# Substitutions in a nanobody against the ribonuclease P protein component

The target is the protein component of ribonuclease P, the enzyme that trims precursor tRNAs, from Aeromonadales. The site spans a helix, neighbouring strands and loops, and mixes hydrophobic with charged side chains.

Target sequence: MTNNTFPRELRLLNSRDFDQVFKNPVRASAQGMLVLAKNNNLDKPRLGLVISKKVLKRAVWRNRIKRIVRETFRNSQDNLPKADLVFIARPKIGDISNSELSSTLQRLWNHVSRRLDNPQS

Starting nanobody, numbered sequentially along its 119 residues: QGQLVESGGGLVQPGGSLRLSCADAGSTYIVLTEAWYRQAPGKERELVARILPNDLISYADFVKGRFTISRDNAKSTLYLQMNSLKPEDTAMYYCARLVVVGVPLVTYWGQGTRVTVSA

The two are predicted to dock like this:
Amino acid sequence: MTNNTFPRELRLLNSRDFDQVFKNPVRASAQGMLVLAKNNNLDKPRLGLVISKKVLKRAVWRNRIKRIVRETFRNSQDNLPKADLVFIARPKIGDISNSELSSTLQRLWNHVSRRLDNPQS
Amino acid sequence: QGQLVESGGGLVQPGGSLRLSCADAGSTYIVLTEAWYRQAPGKERELVARILPNDLISYADFVKGRFTISRDNAKSTLYLQMNSLKPEDTAMYYCARLVVVGVPLVTYWGQGTRVTVSA
């Protein structure tokens, strides 16, 4: 039975997947957020999340950010490269409205996509 | 900055147990991974165990089943419970953290704690 949650094929599933992204990834940042990305050898993009209690103290805050990040990723997946992406929440993310978060994430997705297509720039 | 301090090493007989600790006082960095490595005399440093995001855990083949990595987030402390120790586990054990520092990713290493397993 499938839940209405983030599906398994869109998630970073094991330690090796995270390790590969963390080795010299392309990066894009904005206030309160960092996206790391690395090309994969799959037919789809995947997403991993790092949302620390040190950054967002309350679980309701973390769950809201997770939902928005996952939603923007799902809606953009046809335009994303075949890459593994890791979203990292950073201090001051709580100062960002939901609409700003969604629009900023689109810019970050586009930025890492351009960097992956042209890694020297 | 993050200064990692290992403790808990020592001399133990084969079959014995040790618990290694690694503390990072005052750290405010976002931690991506935390790991234990070891280096025996004359050998290259090798991964023992690592915690990754979403509580994913990886063990080297040689230690799986005998060692358990864990952490106490409230104390910013990483642990390695080592059971059923063998003479070949004799090595200097280091903790390491991959962290976000502004834009770059940085790995911090401890100075190590010695584990000696001998009859």
């Amino acid at each position: 039975m499938t839940n209405n949650t983030f599906p398994r094929e869109l998630r970073l599933l094991n330690s090796r997947d995270f390790d590969q992204v963390f080795k010299n990834p392309v990066r894009a940042s904005a206030q309160g957020m960092l996206v790391l990305a690395k090309n994969n050898n799959l037919d789809k993009p995947r997403l991993g999340l790092v949302i620390s209690k040190k950054v967002l103290k309350r679980a309701v805050w973390r769950n809201r950010i997770k939902r928005i990040v996952r939603e923007t990723f799902r809606n953009s997946q046809d335009n994303l490269p075949k890459a593994d992406l890791v979203f990292i929440a950073r201090p001051k993310i709580g100062d960002i409205s939901n609409s700003e978060l969604s629009s900023t994430l689109q810019r970050l997705w586009n930025h890492v996509s351009r960097r992956l297509d042209n890694p020297q720039s | 900055q993050g200064q990692l301090v290992e403790s808990g090493g020592g001399l133990v007989q084969p079959g014995g147990s040790l618990r290694l600790s690694c503390a990072d006082a005052g750290s405010t960095y976002i931690v991506l991974t935390e790991a234990w490595y070891r280096q025996a005399p004359g050998k290259e440093r090798e991964l023992v165990a690592r915690i990754l995001p979403n509580d994913l855990i990886s063990y080297a083949d040689f230690v799986k089943g005998r060692f358990t990595i864990s952490r106490d987030n409230a104390k910013s402390t990483l642990y390695l419970q080592m059971n059923s120790l063998k003479p070949e586990d004799t090595a200097m054990y280091y903790c390491a953290r991959l962290v976000v520092v502004g834009v770059p990713l940085v790995t911090y290493w401890g100075q190590g704690t010695r584990v000696t397993v001998s009859a």

Initially, binder L32 in CDR1 and P53 in CDR2 lie against target F22 and V50, binder R50 forms a salt bridge with target D19, and CDR3 reaches target P25, R27, L34 and L36. All structures and effects on binding are computed, not measured, and reflect a prediction model's assessment of the interface. Each mutant is made from and compared with the incumbent, the best design so far, and substitutions carry forward only where stated.

## L56W

L56W in CDR2 is predicted to weaken binding. Tryptophan meets the same target residues as leucine (L13, N14 and F18), so its bulk brings no new partner. The contacts alone do not explain the loss.

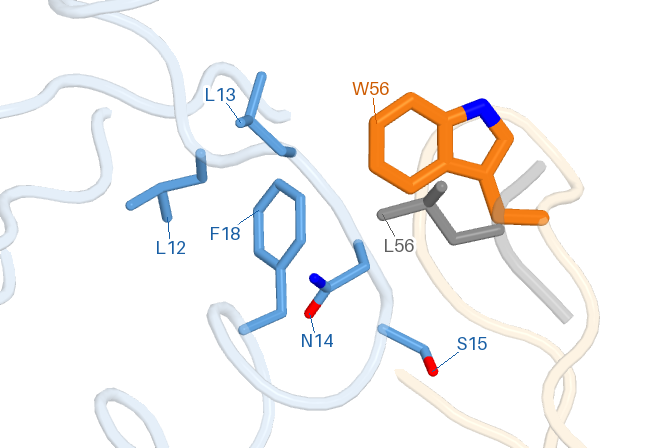
L56W near target L13, N14 and F18, with the old side chain gray, the new one orange and target residues blue. Throughout, dashed lines are the polar contacts of just the one model drawn; the text goes by what most predictions agree on, which may be fewer bonds.

## S58N

S58N in CDR2 is predicted to strengthen binding and joins the incumbent. Serine only grazes target S15, whereas asparagine hydrogen-bonds to target D19. The longer amide side chain plausibly supplies the reach to this acidic helix residue.

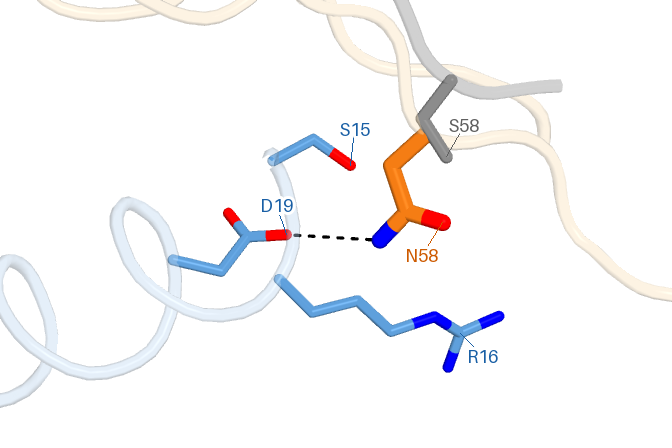
S58N with target S15, R16 and D19.

## P53V/I57Y

Together, P53V/I57Y weaken predicted binding. Valine keeps target V50 and meets S52 but gives up F18 and F22, while binder position 57 stays marginal to target S15. Binder N54 gains a hydrogen bond to the target L49 backbone, and binder L52 loses target D19. Leaving the aromatic pair may be costly, although neither substitution is isolated.

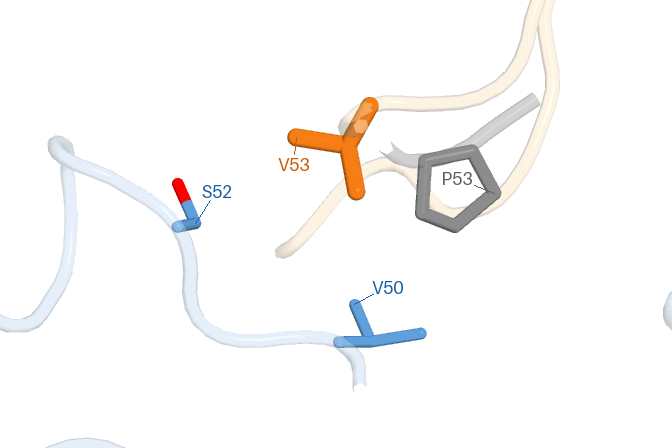
P53V near target V50 and S52, with the old binder laid onto the new pose.

## N58Y/Y59D

For N58Y/Y59D, the prediction is weaker binding. Tyrosine at 58 loses the hydrogen bond to target D19 and merely brushes S15, and neither residue at binder position 59 steadily touches the target. The lost bond is a plausible cause, but an indirect effect of Y59D cannot be excluded.

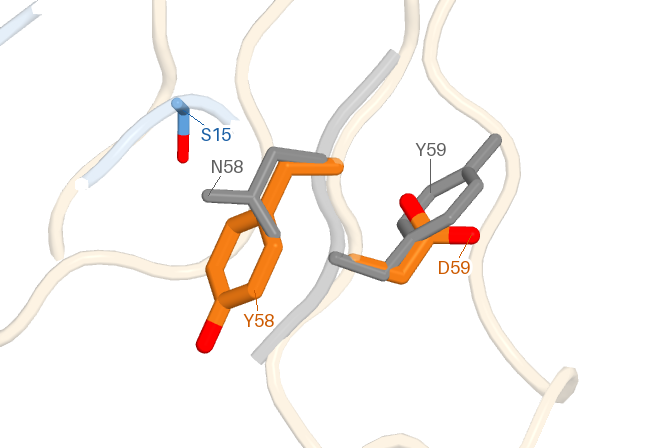
N58Y/Y59D near target S15, with the old binder superposed on the new pose.

## T28W/P53F

T28W/P53F is predicted to strengthen binding, and both substitutions are kept. Phenylalanine retains target F18, F22 and V50 and adds L49, suiting this aromatic and aliphatic patch. Binder position 28, previously without a steady partner, makes a backbone hydrogen bond to target K54.

Nearby, binder Y29 gains a backbone hydrogen bond to target S52 and contacts with K54 and P91, while binder L52, L56 and V100 lose target D19, L13 and L34, respectively. This mutant cannot apportion credit between its substitutions.

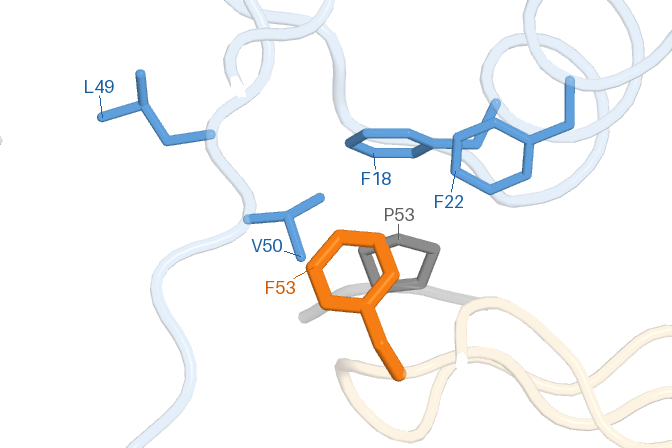
P53F among target F18, F22, L49 and V50.

## L32M

L32M in CDR1 is predicted to weaken binding greatly. Methionine still meets target F22, V50 and I88, but the backbone hydrogen bonds of binder W28 and Y29 disappear, as does the contact of Y29 with target K54. The longer, unbranched side chain may disturb the seating of CDR1.

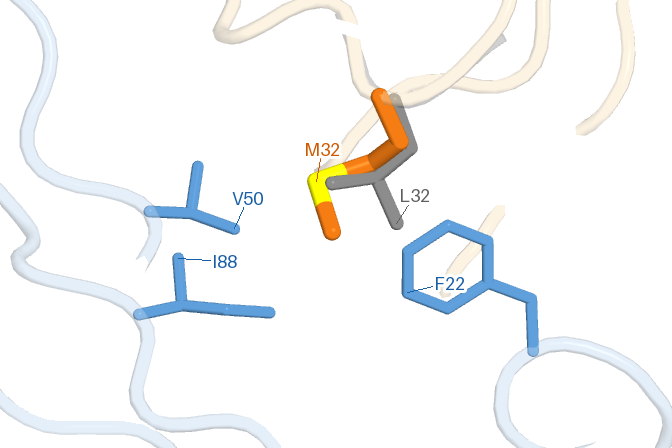
L32M against target F22, V50 and I88.

## P104N

Predicted binding strengthens with P104N in CDR3, which is carried forward. Proline scarcely reaches target R27, whereas asparagine hydrogen-bonds to it. Binder V103 also recovers the backbone hydrogen bond to R27 seen in the starting design and contacts target S29. Either the new amide or release from proline's backbone constraint could improve the fit to this strand.

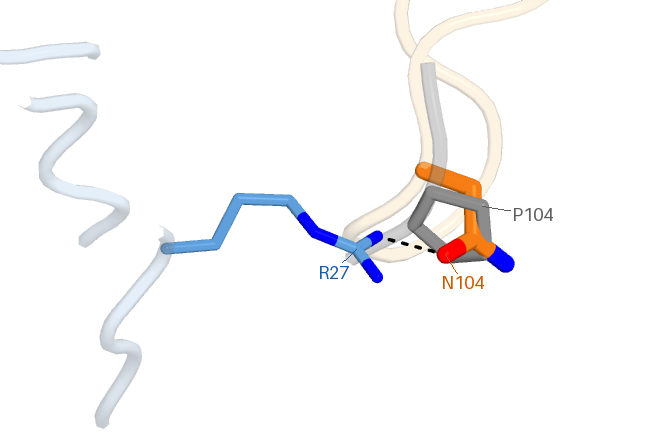
P104N beside target R27.

## F53L

F53L is predicted to weaken binding. Leucine touches target V50 and S52 but loses F18, F22 and L49, although binder L56 regains target L13. Hydrophobicity alone appears insufficient to replace the ring.

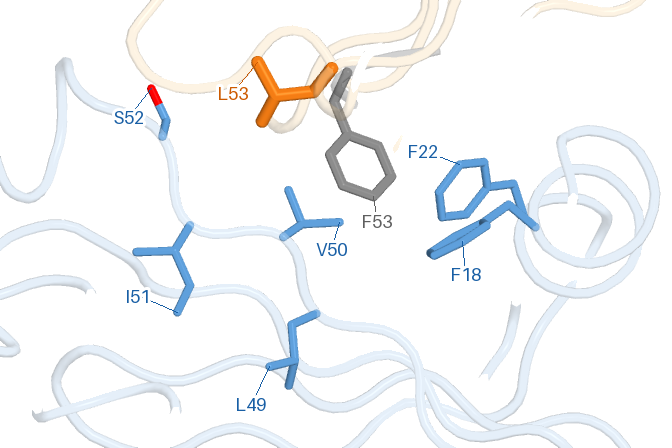
F53L with target F18, F22, L49, V50 and S52.

## Y29D

Y29D in CDR1 leaves predicted binding about the same. Aspartate loses the tyrosine's contacts with target K54, V55 and P91 but preserves the backbone hydrogen bond to S52. The ring seems dispensable, although a negative charge near target K54 might offset its loss.

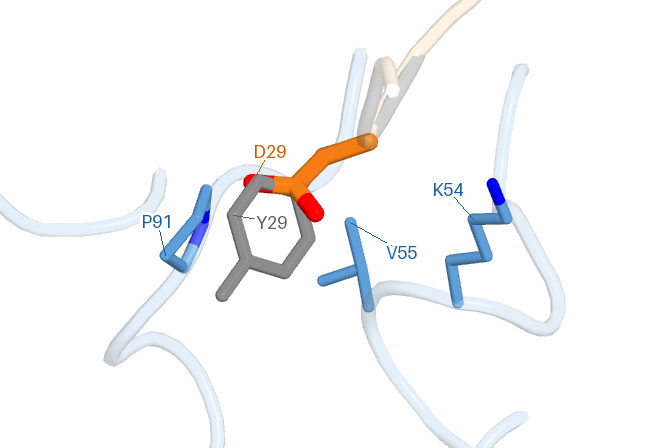
Y29D near target K54, V55 and P91.

## L105F

Weaker binding is predicted for L105F in CDR3. Phenylalanine keeps target F22 and L36 and adds P25, while binder V103 loses target S29. The larger ring may shift CDR3 along the strand, outweighing the added contact.

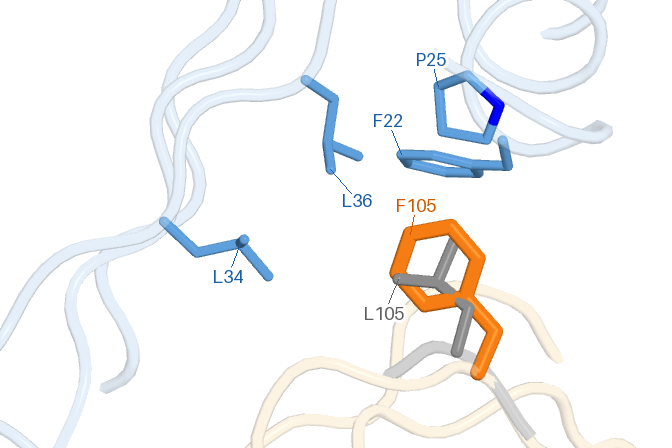
L105F with target F22, P25, L34 and L36.

## N104A

With N104A, predicted binding is essentially unchanged, and N104 stays. Alanine loses the hydrogen bond to target R27 and hardly touches it. The earlier gain from P104N therefore probably owes more to removing proline than to adding the amide.

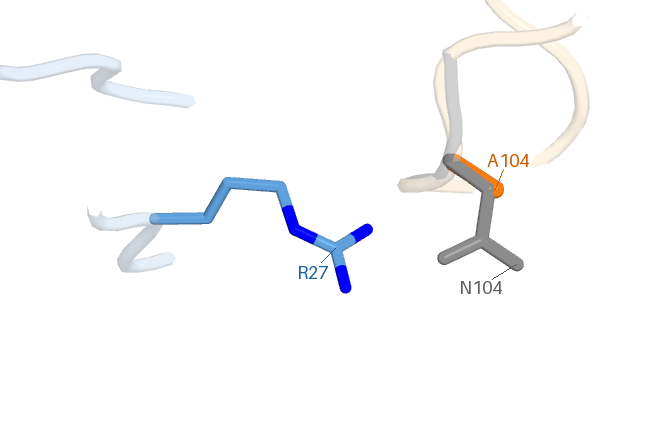
N104A beside target R27.

## G102Y

G102Y in CDR3 makes little difference to predicted binding. The backbone hydrogen bond to target R90 persists, and binder V103 gains a contact with that arginine. A main-chain interaction plausibly explains why such different residues serve equally.

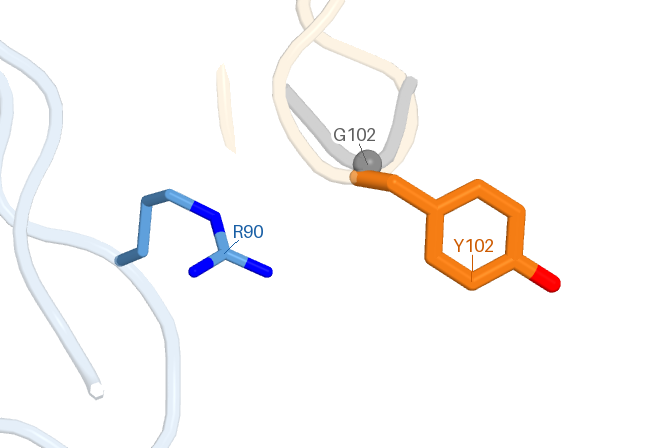
G102Y beside target R90.

## F53M

F53M weakens predicted binding. Like leucine, methionine contacts target V50 and S52 and forfeits F18, F22 and L49. The repeated pattern suggests that a broad aromatic ring spans helix and strand better than these aliphatic chains.

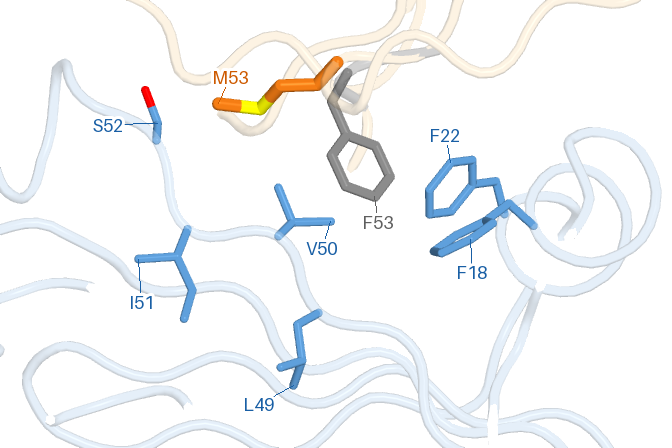
F53M with target F18, F22, L49, V50 and S52.

## R50K

R50K in CDR2 is predicted to be about neutral for binding. Lysine preserves both the close contact and the salt bridge with target D19, suggesting that either positive side chain suffices.

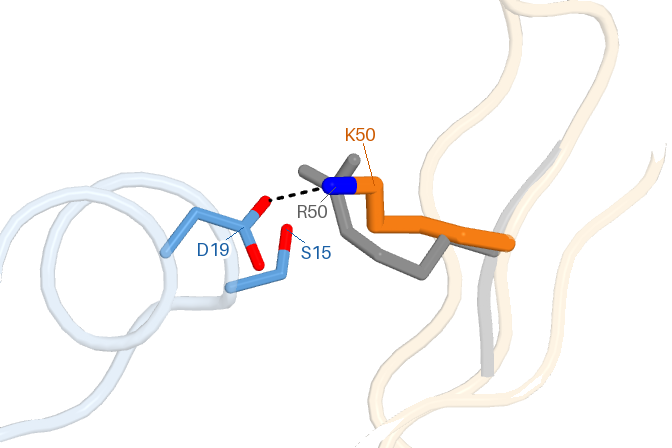
R50K near target S15 and D19.

## F53M/L56Y

F53M/L56Y is predicted to weaken binding sharply. Methionine now touches only target S52, losing all of the phenylalanine's partners. Tyrosine keeps target N14 and F18 and exchanges S15 for L13, while binder Y29 loses target V55. Because F53M alone costs less, L56Y appears to add harm in this background, consistent with the bulky L56W.

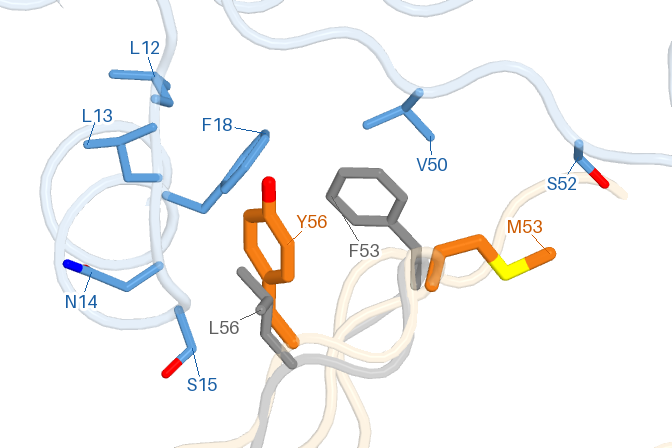
F53M/L56Y with target L13, N14, S15, F18, V50 and S52.

## L56T

Predicted binding holds roughly steady with L56T. Leucine rests against target N14, S15 and F18, whereas threonine only skims L13 and S15. This position apparently tolerates lost contact better than added bulk.

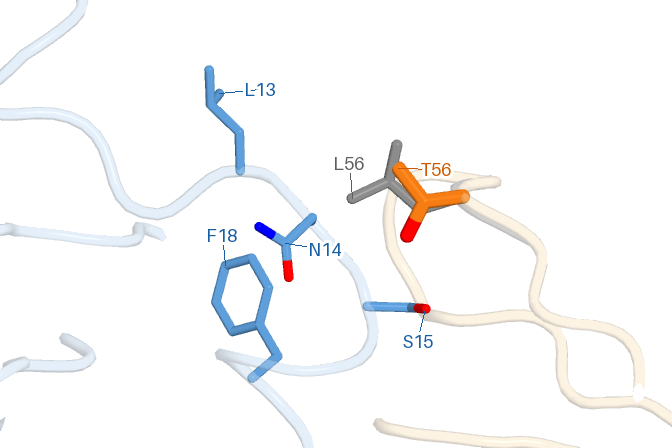
L56T near target L13, N14, S15 and F18.

## L32T

L32T is predicted to weaken binding. Threonine keeps target F22 but loses V50 and I88, and binder T33 and F53 both lose F22. The shorter, polar side chain probably underfills this hydrophobic patch and unsettles its neighbours.

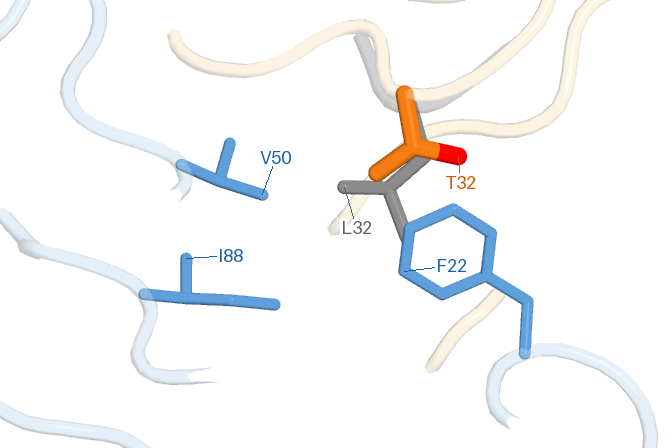
L32T with target F22, V50 and I88.

## Final design: T28W/P53F/S58N/P104N

The best design carries T28W/P53F/S58N/P104N. It is predicted to bind far more strongly than the starting nanobody, and its interface is modelled with confidence.

Final sequence: QGQLVESGGGLVQPGGSLRLSCADAGSWYIVLTEAWYRQAPGKERELVARILFNDLINYADFVKGRFTISRDNAKSTLYLQMNSLKPEDTAMYYCARLVVVGVNLVTYWGQGTRVTVSA

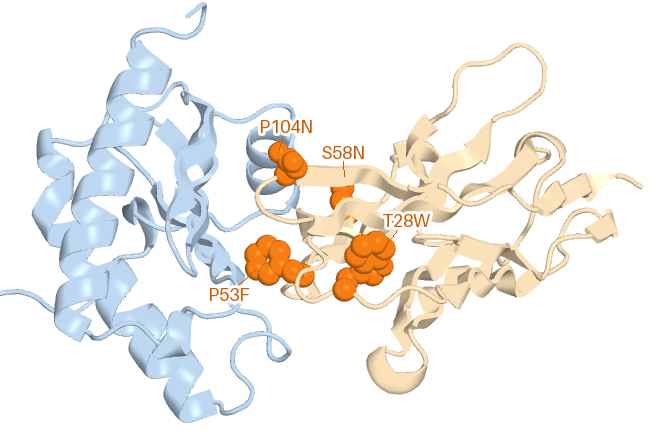
The final complex, with the target pale blue, the binder pale orange and side chains that differ from the start as orange spheres.

## What the target wants from a binder

The predictions favor a closely fitted hydrophobic centre over target F18, F22, L49, V50 and I88. Among the residues tried, the binder does best with phenylalanine at 53, leucine at 32 and, beside target F22 and L36, leucine at 105.

Around this centre, they favor backbone hydrogen bonds from CDR1 to target S52 and K54 and from CDR3 to target R27 and R90, with side-chain latitude at binder positions 29 and 102. Binder position 104 accepts asparagine or alanine, and position 50 pairs with target D19 as arginine or lysine. Asparagine is favored at binder position 58, although its hydrogen bond to D19 is not a steady feature of the final interface. The separate value of binder W28 is untested.

The predictions argue against methionine or threonine at binder position 32, leucine or methionine at 53, proline at 104, and bulky aromatic rings at 56 or 105.